The binder covered a largely helical patch on TsaE, a tRNA threonylcarbamoyladenosine biosynthesis protein from Clostridiaceae, where acidic side chains lay among aromatic and aliphatic ones. Every structure and binding outcome described here was computed, and none was measured.

Target sequence: MIYNTKSTQETIQLGRDLSKYLVSGDVILLDGDLGAGKTHFVKGLAEGLGITADVNSPTFTILNNYPIVLKGPPGVSQLNHYDVYRVHDEYEILDLGFEESIYGADISVIEWSRLIPGILPDDCLKIEILTGTELDEREITMTWCGTHSERSLPYVNSSR

Starting binder: MKTEEILELEEKIEWTTNFIIQVREKVKEYDEAGDEERLKKYVKGLIMAEARLKRKIEKLEALQ

The two are predicted to dock like this:
């Protein structure tokens, strides 16, 4: 599925819309260049999941956990937000309980996931954010991978 | 001639294999050091990666 957003607010809204399609244990691979809007997308996603905390990229901590305090998906207690940009060797993320996160009941989002290709699960949602030709325009691609690759995604809204 | 699907799967097999090799070295290291906390995490990572590799190999065989 390919989406075109024309503003930061539309990118945030797309993240919010996606949250309604997620269930317990979902893993999101979120890639795009620096400044492409990954954290804006995650802010929308977190809001849609019922998170009220401020969302910032965990560039230094590699992982932030955000409790869901409003109504969220059944069985999901938090969003696990990874940023692996600063990870030197991919196996190091095991020290942070990565397997417990991605194979557990909560939802995980992994920024810069292409840097850790050997540890990524087969079942995931792959998202890539590309800058468009105009300021704040984004092309966002979403693909369900693995055993349920035909799962639903948000409807494509008119760019009008 | 190999399809794009076969080539992509072969690349994923290579990535998963390289990860397994590195984690096996770490499992040995932490086992010898008596670091039980890290050992549990790395053993789980190894088991999960070996399962992923097995599924990818089975899928590749089915495509040929």
């Amino acid at each position: 599925m390919i989406y075109n957003t024309k503003s930061t607010q539309e990118t945030i809204q797309l993240g919010r819309d996606l949250s309604k399609y997620l269930v317990s244990g979902d893993v999101i691979l979120l890639d795009g260049d620096l400044g492409a809007g990954k954290t804006h997308f995650v802010k929308g996603l977190a809001e849609g999941l019922g998170i009220t905390a401020d969302v910032n990229s965990p560039t230094f901590t590699i992982l932030n956990n955000y409790p869901i305090v409003l109504k969220g998906p059944p069985g999901v207690s938090q969003l696990n937000h990874y940023d692996v940009y600063r990870v030197h060797d991919e196996y190091e993320i095991l020290d942070l309980g990565f397997e417990e996160s991605i194979y557990g009941a909560d939802i995980s989002v992994i920024e810069w996931s292409r840097l850790i290709p050997g540890i990524l699960p087969d079942d995931c949602l792959k998202i890539e954010i590309l800058t468009g030709t105009e300021l704040d325009e984004r092309e966002i691609t979403m693909t369900w991978c693995g055993t349920h690759s035909e799962r639903s995604l948000p409807y494509v809204n008119s760019s009008r | 001639m190999k399809t794009e699907e076969i080539l992509e799967l072969e690349e994923k097999i290579e990535w998963t294999t390289n990860f397994i090799i590195q984690v096996r070295e770490k499992v040995k290291e932490y086992d010898e050091a008596g670091d039980e906390e890290r050992l549990k995490k790395y053993v789980k990572g190894l088991i999960m990666a070996e399962a992923r590799l097995k599924r990818k190999i089975e899928k590749l065989e089915a495509l040929q």

The 64-residue minibinder met the target with two helices. The first faced target E90, Y91, L94 and P117 to I119, while the second ran from D95 past E99 and Y103 to D122. Below, residues numbered 89 or higher belong to the target and the rest to the binder. Each mutant was made from, and compared with, the best design so far.

The first mutant was W15→N + T16→V + K41→L + K44→R. W15 had rested on P117, T16 had grazed G118, K41 had hydrogen-bonded to the D95 backbone, and K44 had leaned on E99. The combination tended to improve predicted binding and was carried forward. N15 and V16 kept the same neighbours, L41 lay against D95 without the hydrogen bond, and R44 only brushed E99, E100 and Y103. These contacts did not explain the gain, and no single substitution could be credited.

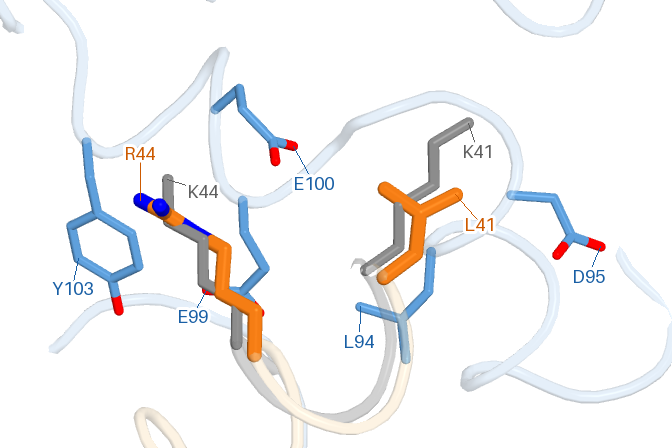
K41→L and K44→R near target D95, E99 and Y103, with old side chains gray, new ones orange and target residues blue. Dashes in these pictures mark polar contacts in a single prediction; the text counts only contacts that most of the models share.

In Q22→R + G45→W, Q22 had lain against Y91, and G45 had been just within reach of L94 and E99. This form was predicted to grip far less tightly, with no reliable binding arrangement. A tryptophan probably could not fit where glycine had been, although R22 may have contributed.

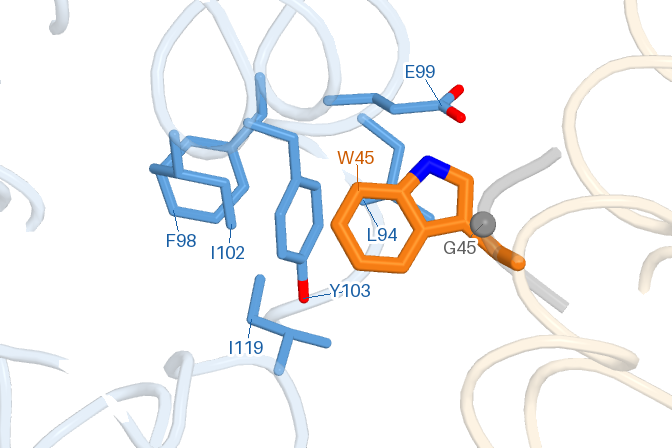
G45→W among target L94, F98, E99 and Y103.

Q22→D + Y42→E changed Q22 again, along with a tyrosine that had contacted Y91, L94 and D95 and hydrogen-bonded to D95 and the Y91 backbone. The pair strongly disfavored modelled binding, and the binder could not be placed with confidence. Losing the ring and bringing carboxylates toward an acidic surface were both plausible causes.

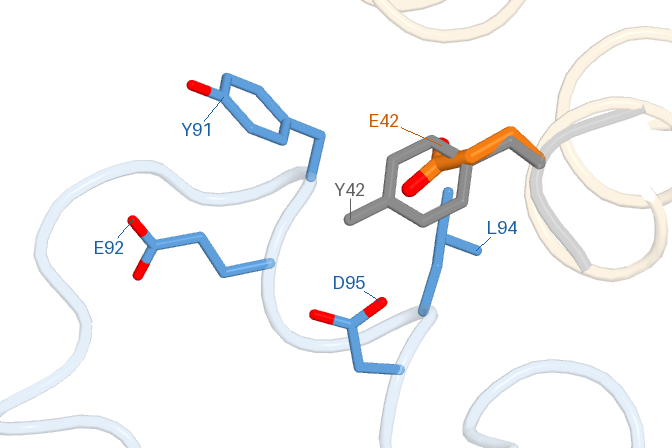
Y42→E beside target Y91, L94 and D95, overlaid on the earlier design's pose.

Consider Q22→T + R55→Q, which replaced the same Y91 contact and a salt bridge to D122. Predicted binding worsened. T22 still met Y91, whereas Q55 hardly reached D122, so the lost charge pair was the likelier cause, though it was not tested alone.

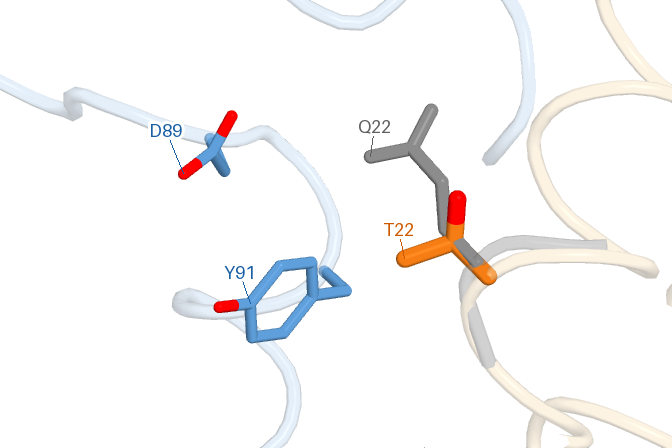
Q22→T near target D89 and Y91.

R44→G removed a side chain that had skimmed E99, E100 and Y103. This form was expected to grip about as tightly and was not adopted. Glycine made no lasting contact, suggesting that the arginine had added little despite its acidic neighbours.

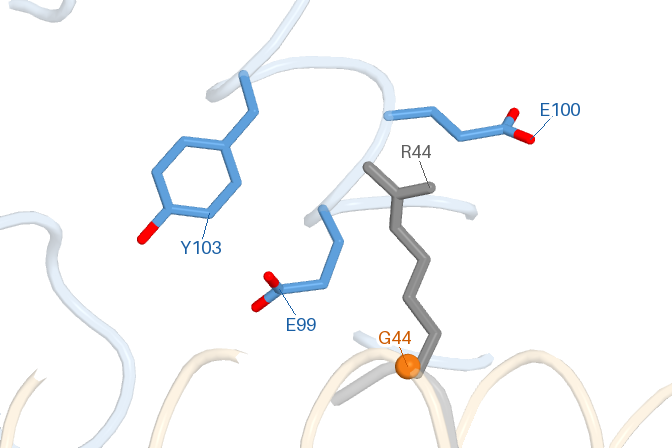
R44→G opposite target E99, E100 and Y103.

N15→V + K26→E + R44→K + M48→S altered both helices. N15 had touched P117, K26 had lain along Y91, R44 had been peripheral, and M48 had rested on E99 and Y103. The set heavily disfavored computed binding and yielded no dependable complex. Serine may have left a gap at 48, and E26 may have been repelled by the acidic target, but these effects could not be separated.

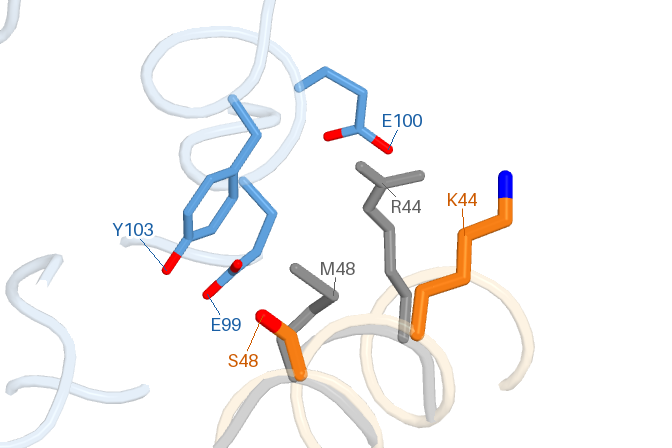
M48→S and R44→K near target E99, E100 and Y103, overlaid on the earlier design's pose.

Next came V16→I + F19→W. V16 had grazed G118, and F19 had nestled among E90, Y91, G118 and I119. Predicted binding worsened greatly, leaving the binder's position uncertain. Both side chains grew, so crowding around G118 could have come from either.

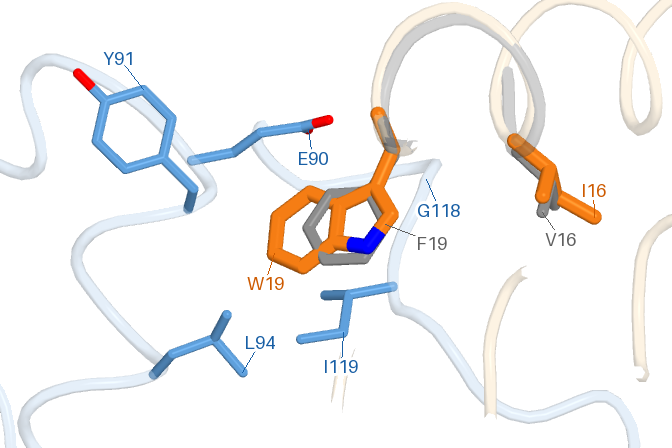
F19→W and V16→I near target E90, Y91, G118 and I119.

V16→T restored the starting residue at the fringe of G118. The modelled grip was about the same, and valine stayed. The similarly shaped threonine made the same light contact, which suggested that V16 had not driven the first mutant's gain.

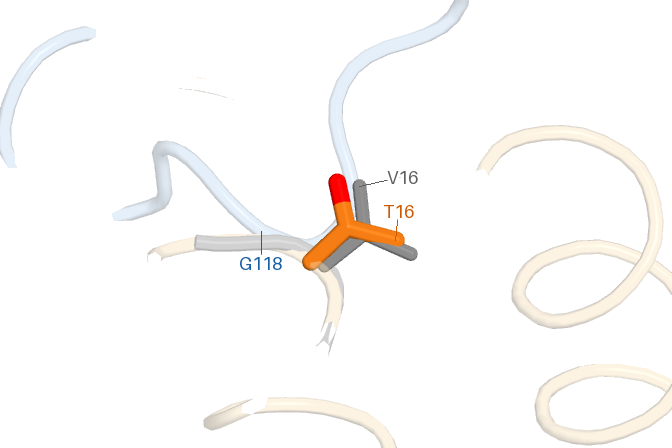
V16→T beside target G118.

G45→R, on its own, changed the glycine close to L94 and E99. It strongly disfavored predicted binding, and no convincing complex formed. As with the earlier tryptophan, the likely problem was a lack of room where the second helix approached the target, which even a complementary charge could not offset.

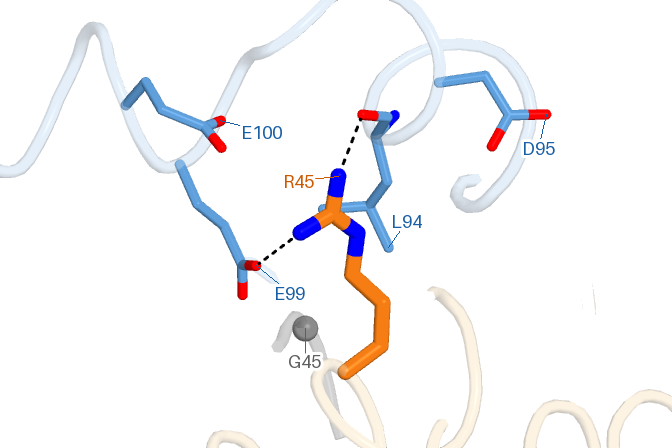
G45→R near target L94, D95, E99 and E100.

Consider N15→Q + V16→Q + F19→L + Y42→K, which replaced the contacts with P117 and G118 and both aromatic rings flanking Y91. Computed binding became far worse, and the binder adopted a different pose. Q15 lost contact, Q16 hydrogen-bonded to E100, L19 met E100 and Y103, and K42 formed a salt bridge with E99 and a hydrogen bond to Y103. Without the rings, the original placement probably lacked anchorage, and the new polar contacts did not compensate.

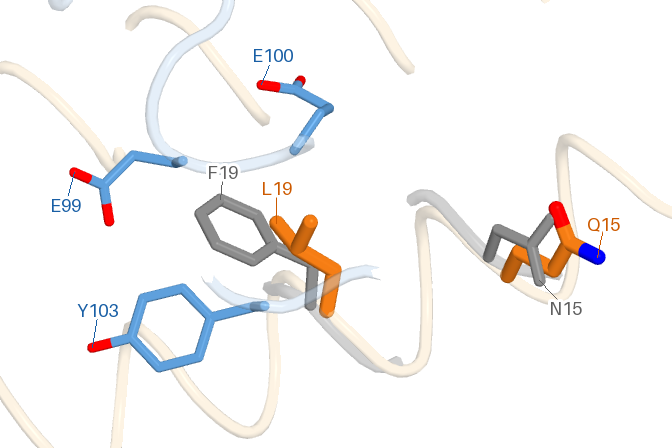
F19→L and N15→Q near target E99, E100 and Y103, with the earlier binder overlaid on the mutant's pose.

R44→M revisited the arginine loosely associated with E99, E100 and Y103. This form was predicted to grip more tightly and became the best design so far. M44 settled against E99, and R52 regained a contact with D122 lost in the first mutant. Methionine probably covered the nonpolar stem of the glutamate, which arginine had done poorly and glycine could not do.

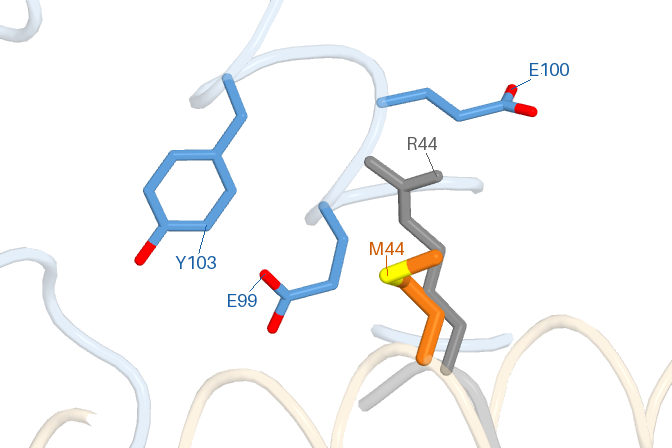
R44→M beside target E99, E100 and Y103.

F19→L + R38→N + L41→K + R52→N touched several regions. F19 had sat beside Y91 and I119, R38 had formed a salt bridge with D95, and L41 had leaned on that aspartate. R52 had hydrogen-bonded to Y103 and the backbones of G118 and L120. The set severely disfavored modelled binding, with no trustworthy pose. Too many contacts were probably lost together, and none could be singled out.

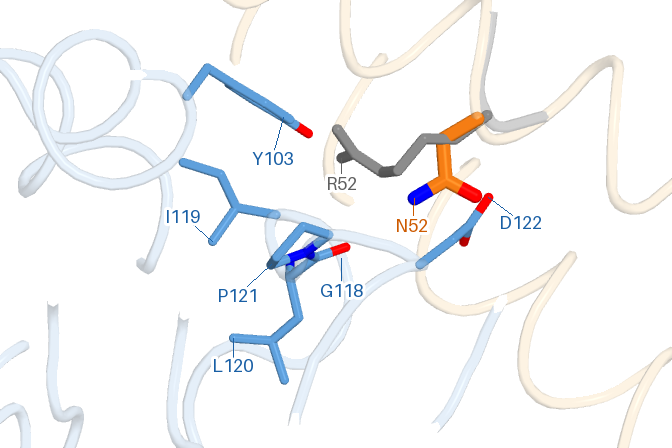
R52→N near target Y103 and G118 to D122, overlaid on the earlier design's pose.

Consider E58→D, at a second-helix position with no persistent target contact. It tended to leave predicted binding alone and was not kept. The aspartate retained the charge and likewise stayed clear of the target.

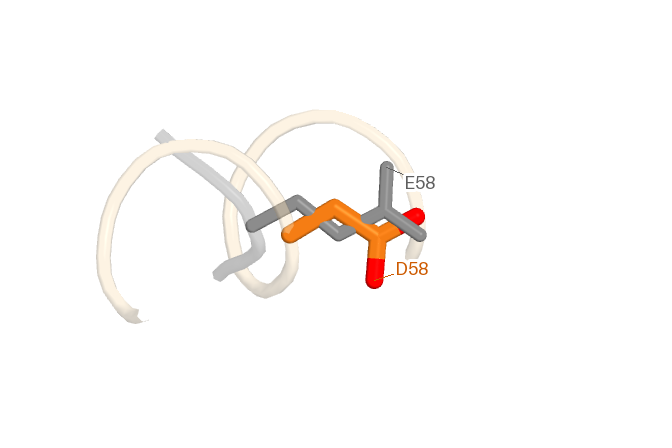
E58→D, with no target residue close enough to draw.

K12→F + Y42→F changed a lysine outside the interface and the tyrosine bonded to Y91 and D95. This form was computed to grip far less tightly. F12 brushed L120 and D122, and F19 gained contact with L94. F42 kept the tyrosine's neighbours but neither hydrogen bond, pointing to the missing hydroxyl, although an effect of F12 could not be excluded.

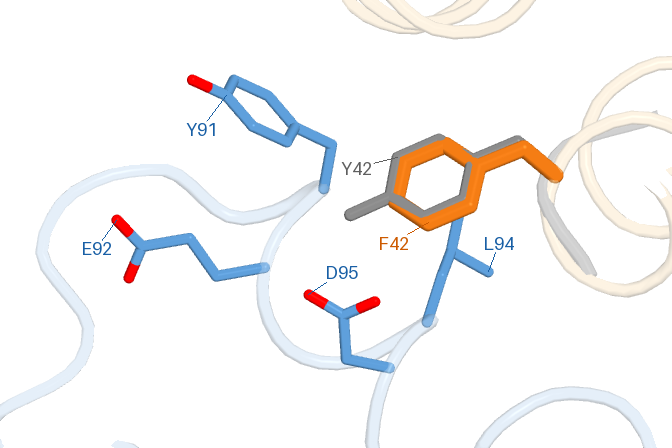
Y42→F beside target Y91, L94 and D95.

D31→E + K40→A involved a residue on each helix, neither regularly touching the target. The pair favored predicted binding and was carried forward. The new residues also stayed off the target, so contacts offered no explanation. Both suit helices better than the residues they replaced and may have steadied the fold.

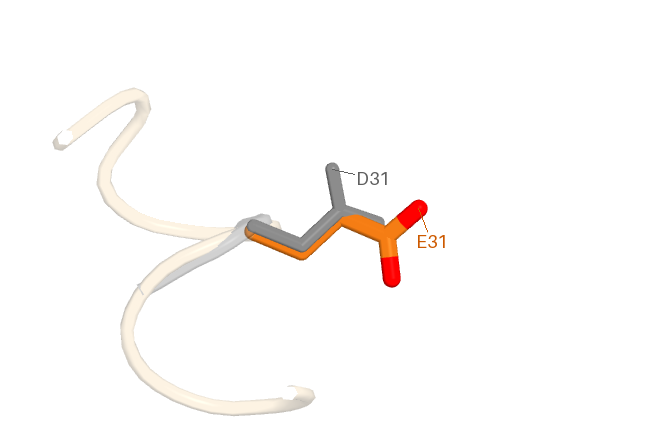
D31→E, with no target residue close enough to draw.

In L41→A + R52→Q, L41 had rested on D95, while R52 had lain against I119 and bonded to Y103, G118 and L120. Modelled binding worsened sharply. A41 only skimmed L94, and Q52 kept just the Y103 hydrogen bond. Arginine's reach and multiple donors probably suited the backbone carbonyls, though the smaller residue at 41 may have shared the blame.

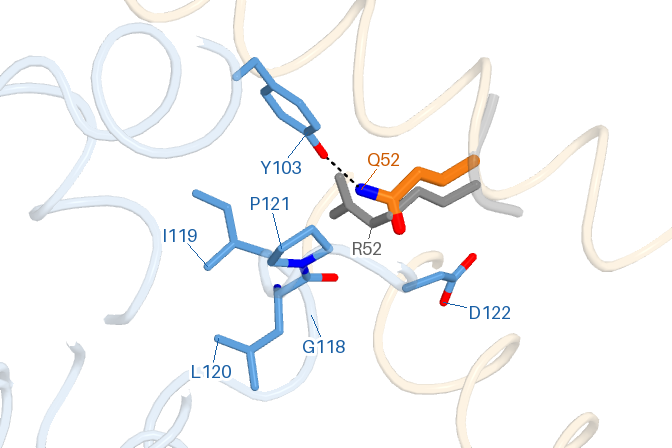
R52→Q near target Y103, G118, I119 and L120.

V16→L enlarged the residue at the edge of G118. This form was expected to grip far less tightly. Leucine made the same faint contact, leaving the drop unexplained. Since threonine had been tolerated and the mutants carrying isoleucine or glutamine had not, the site may have required a small side chain.

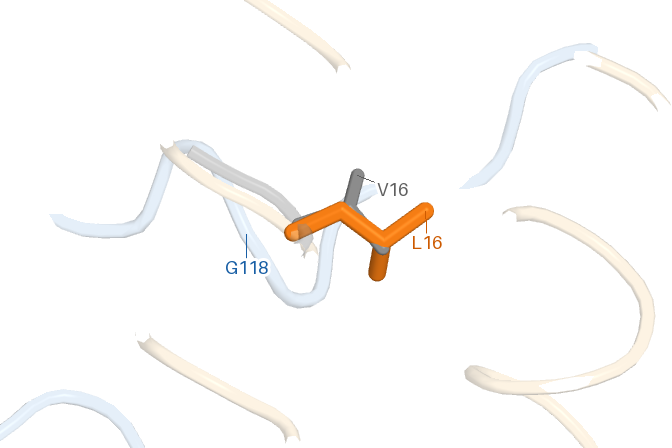
V16→L beside target G118.

Y42→I, alone, replaced the ring that had spanned Y91, L94 and D95. It strongly disfavored predicted binding. I42 scarcely reached Y91 and L94 and made no hydrogen bonds. Although R38 pressed against D95, Q22 lost Y91 and V23 lost L94, suggesting that the tyrosine had also helped keep the first helix seated.

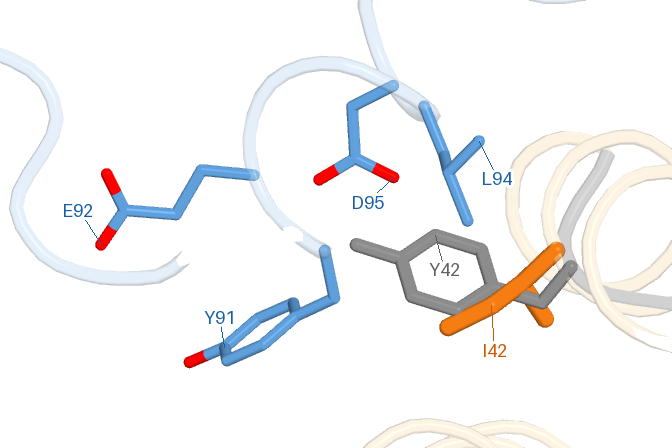
Y42→I beside target Y91, L94 and D95.

Consider F19→H, where the phenylalanine had contacted E90, Y91, L94, G118 and I119. It tended to worsen computed binding. H19 gained a hydrogen bond to E90 but no longer reached L94. The smaller, more polar ring probably filled this partly hydrophobic site less well.

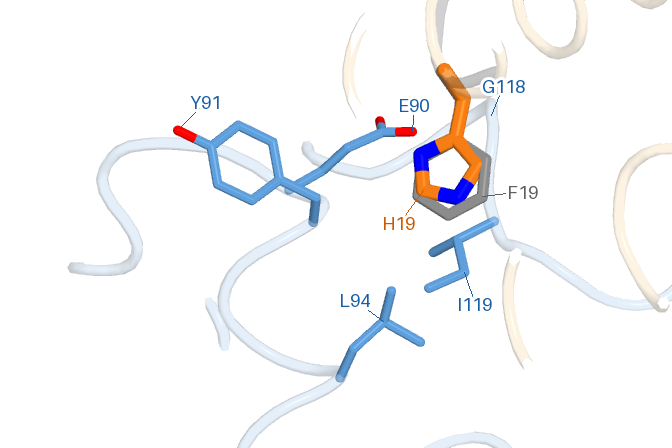
F19→H among target E90, Y91, L94, G118 and I119.

The best design overall carried W15→N + T16→V + D31→E + K40→A + K41→L + K44→M. It was predicted to bind far better than the starting binder, with a confidently modelled interface.

Final binder: MKTEEILELEEKIENVTNFIIQVREKVKEYEEAGDEERLALYVMGLIMAEARLKRKIEKLEALQ

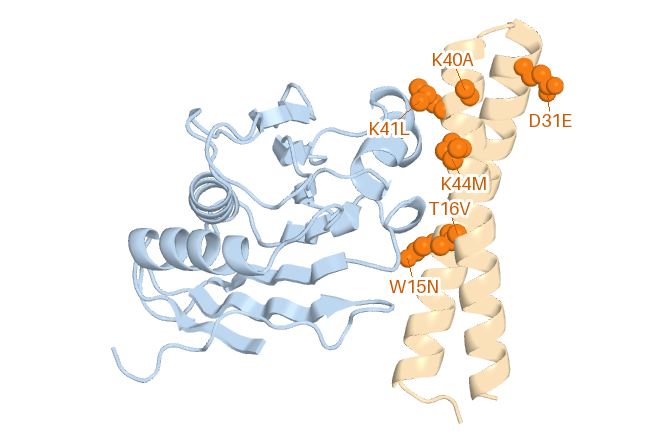
The final complex, with the target pale blue, the binder pale orange and side chains that differ from the start as orange spheres.

The predictions favored a binder with aromatic rings around target Y91 and L94: phenylalanine at 19, and tyrosine at 42 with its hydrogen bonds to the Y91 backbone and D95. They also favored methionine against E99 at 44, glycine at 45, and a small valine or threonine at 16. The best design retained R52 for Y103 and the G118 and L120 backbones, M48 against E99 and Y103, and salt bridges from R38 to D95 and from R55 and K56 to D122, although none of these was tested alone. The changes to avoid were added bulk at 16 or 45, replacement of either ring, and probably shortening R52 or neutralizing R55. Acidic as the surface was, added positive charge was no dependable route to better predicted binding, and fit appeared to matter more.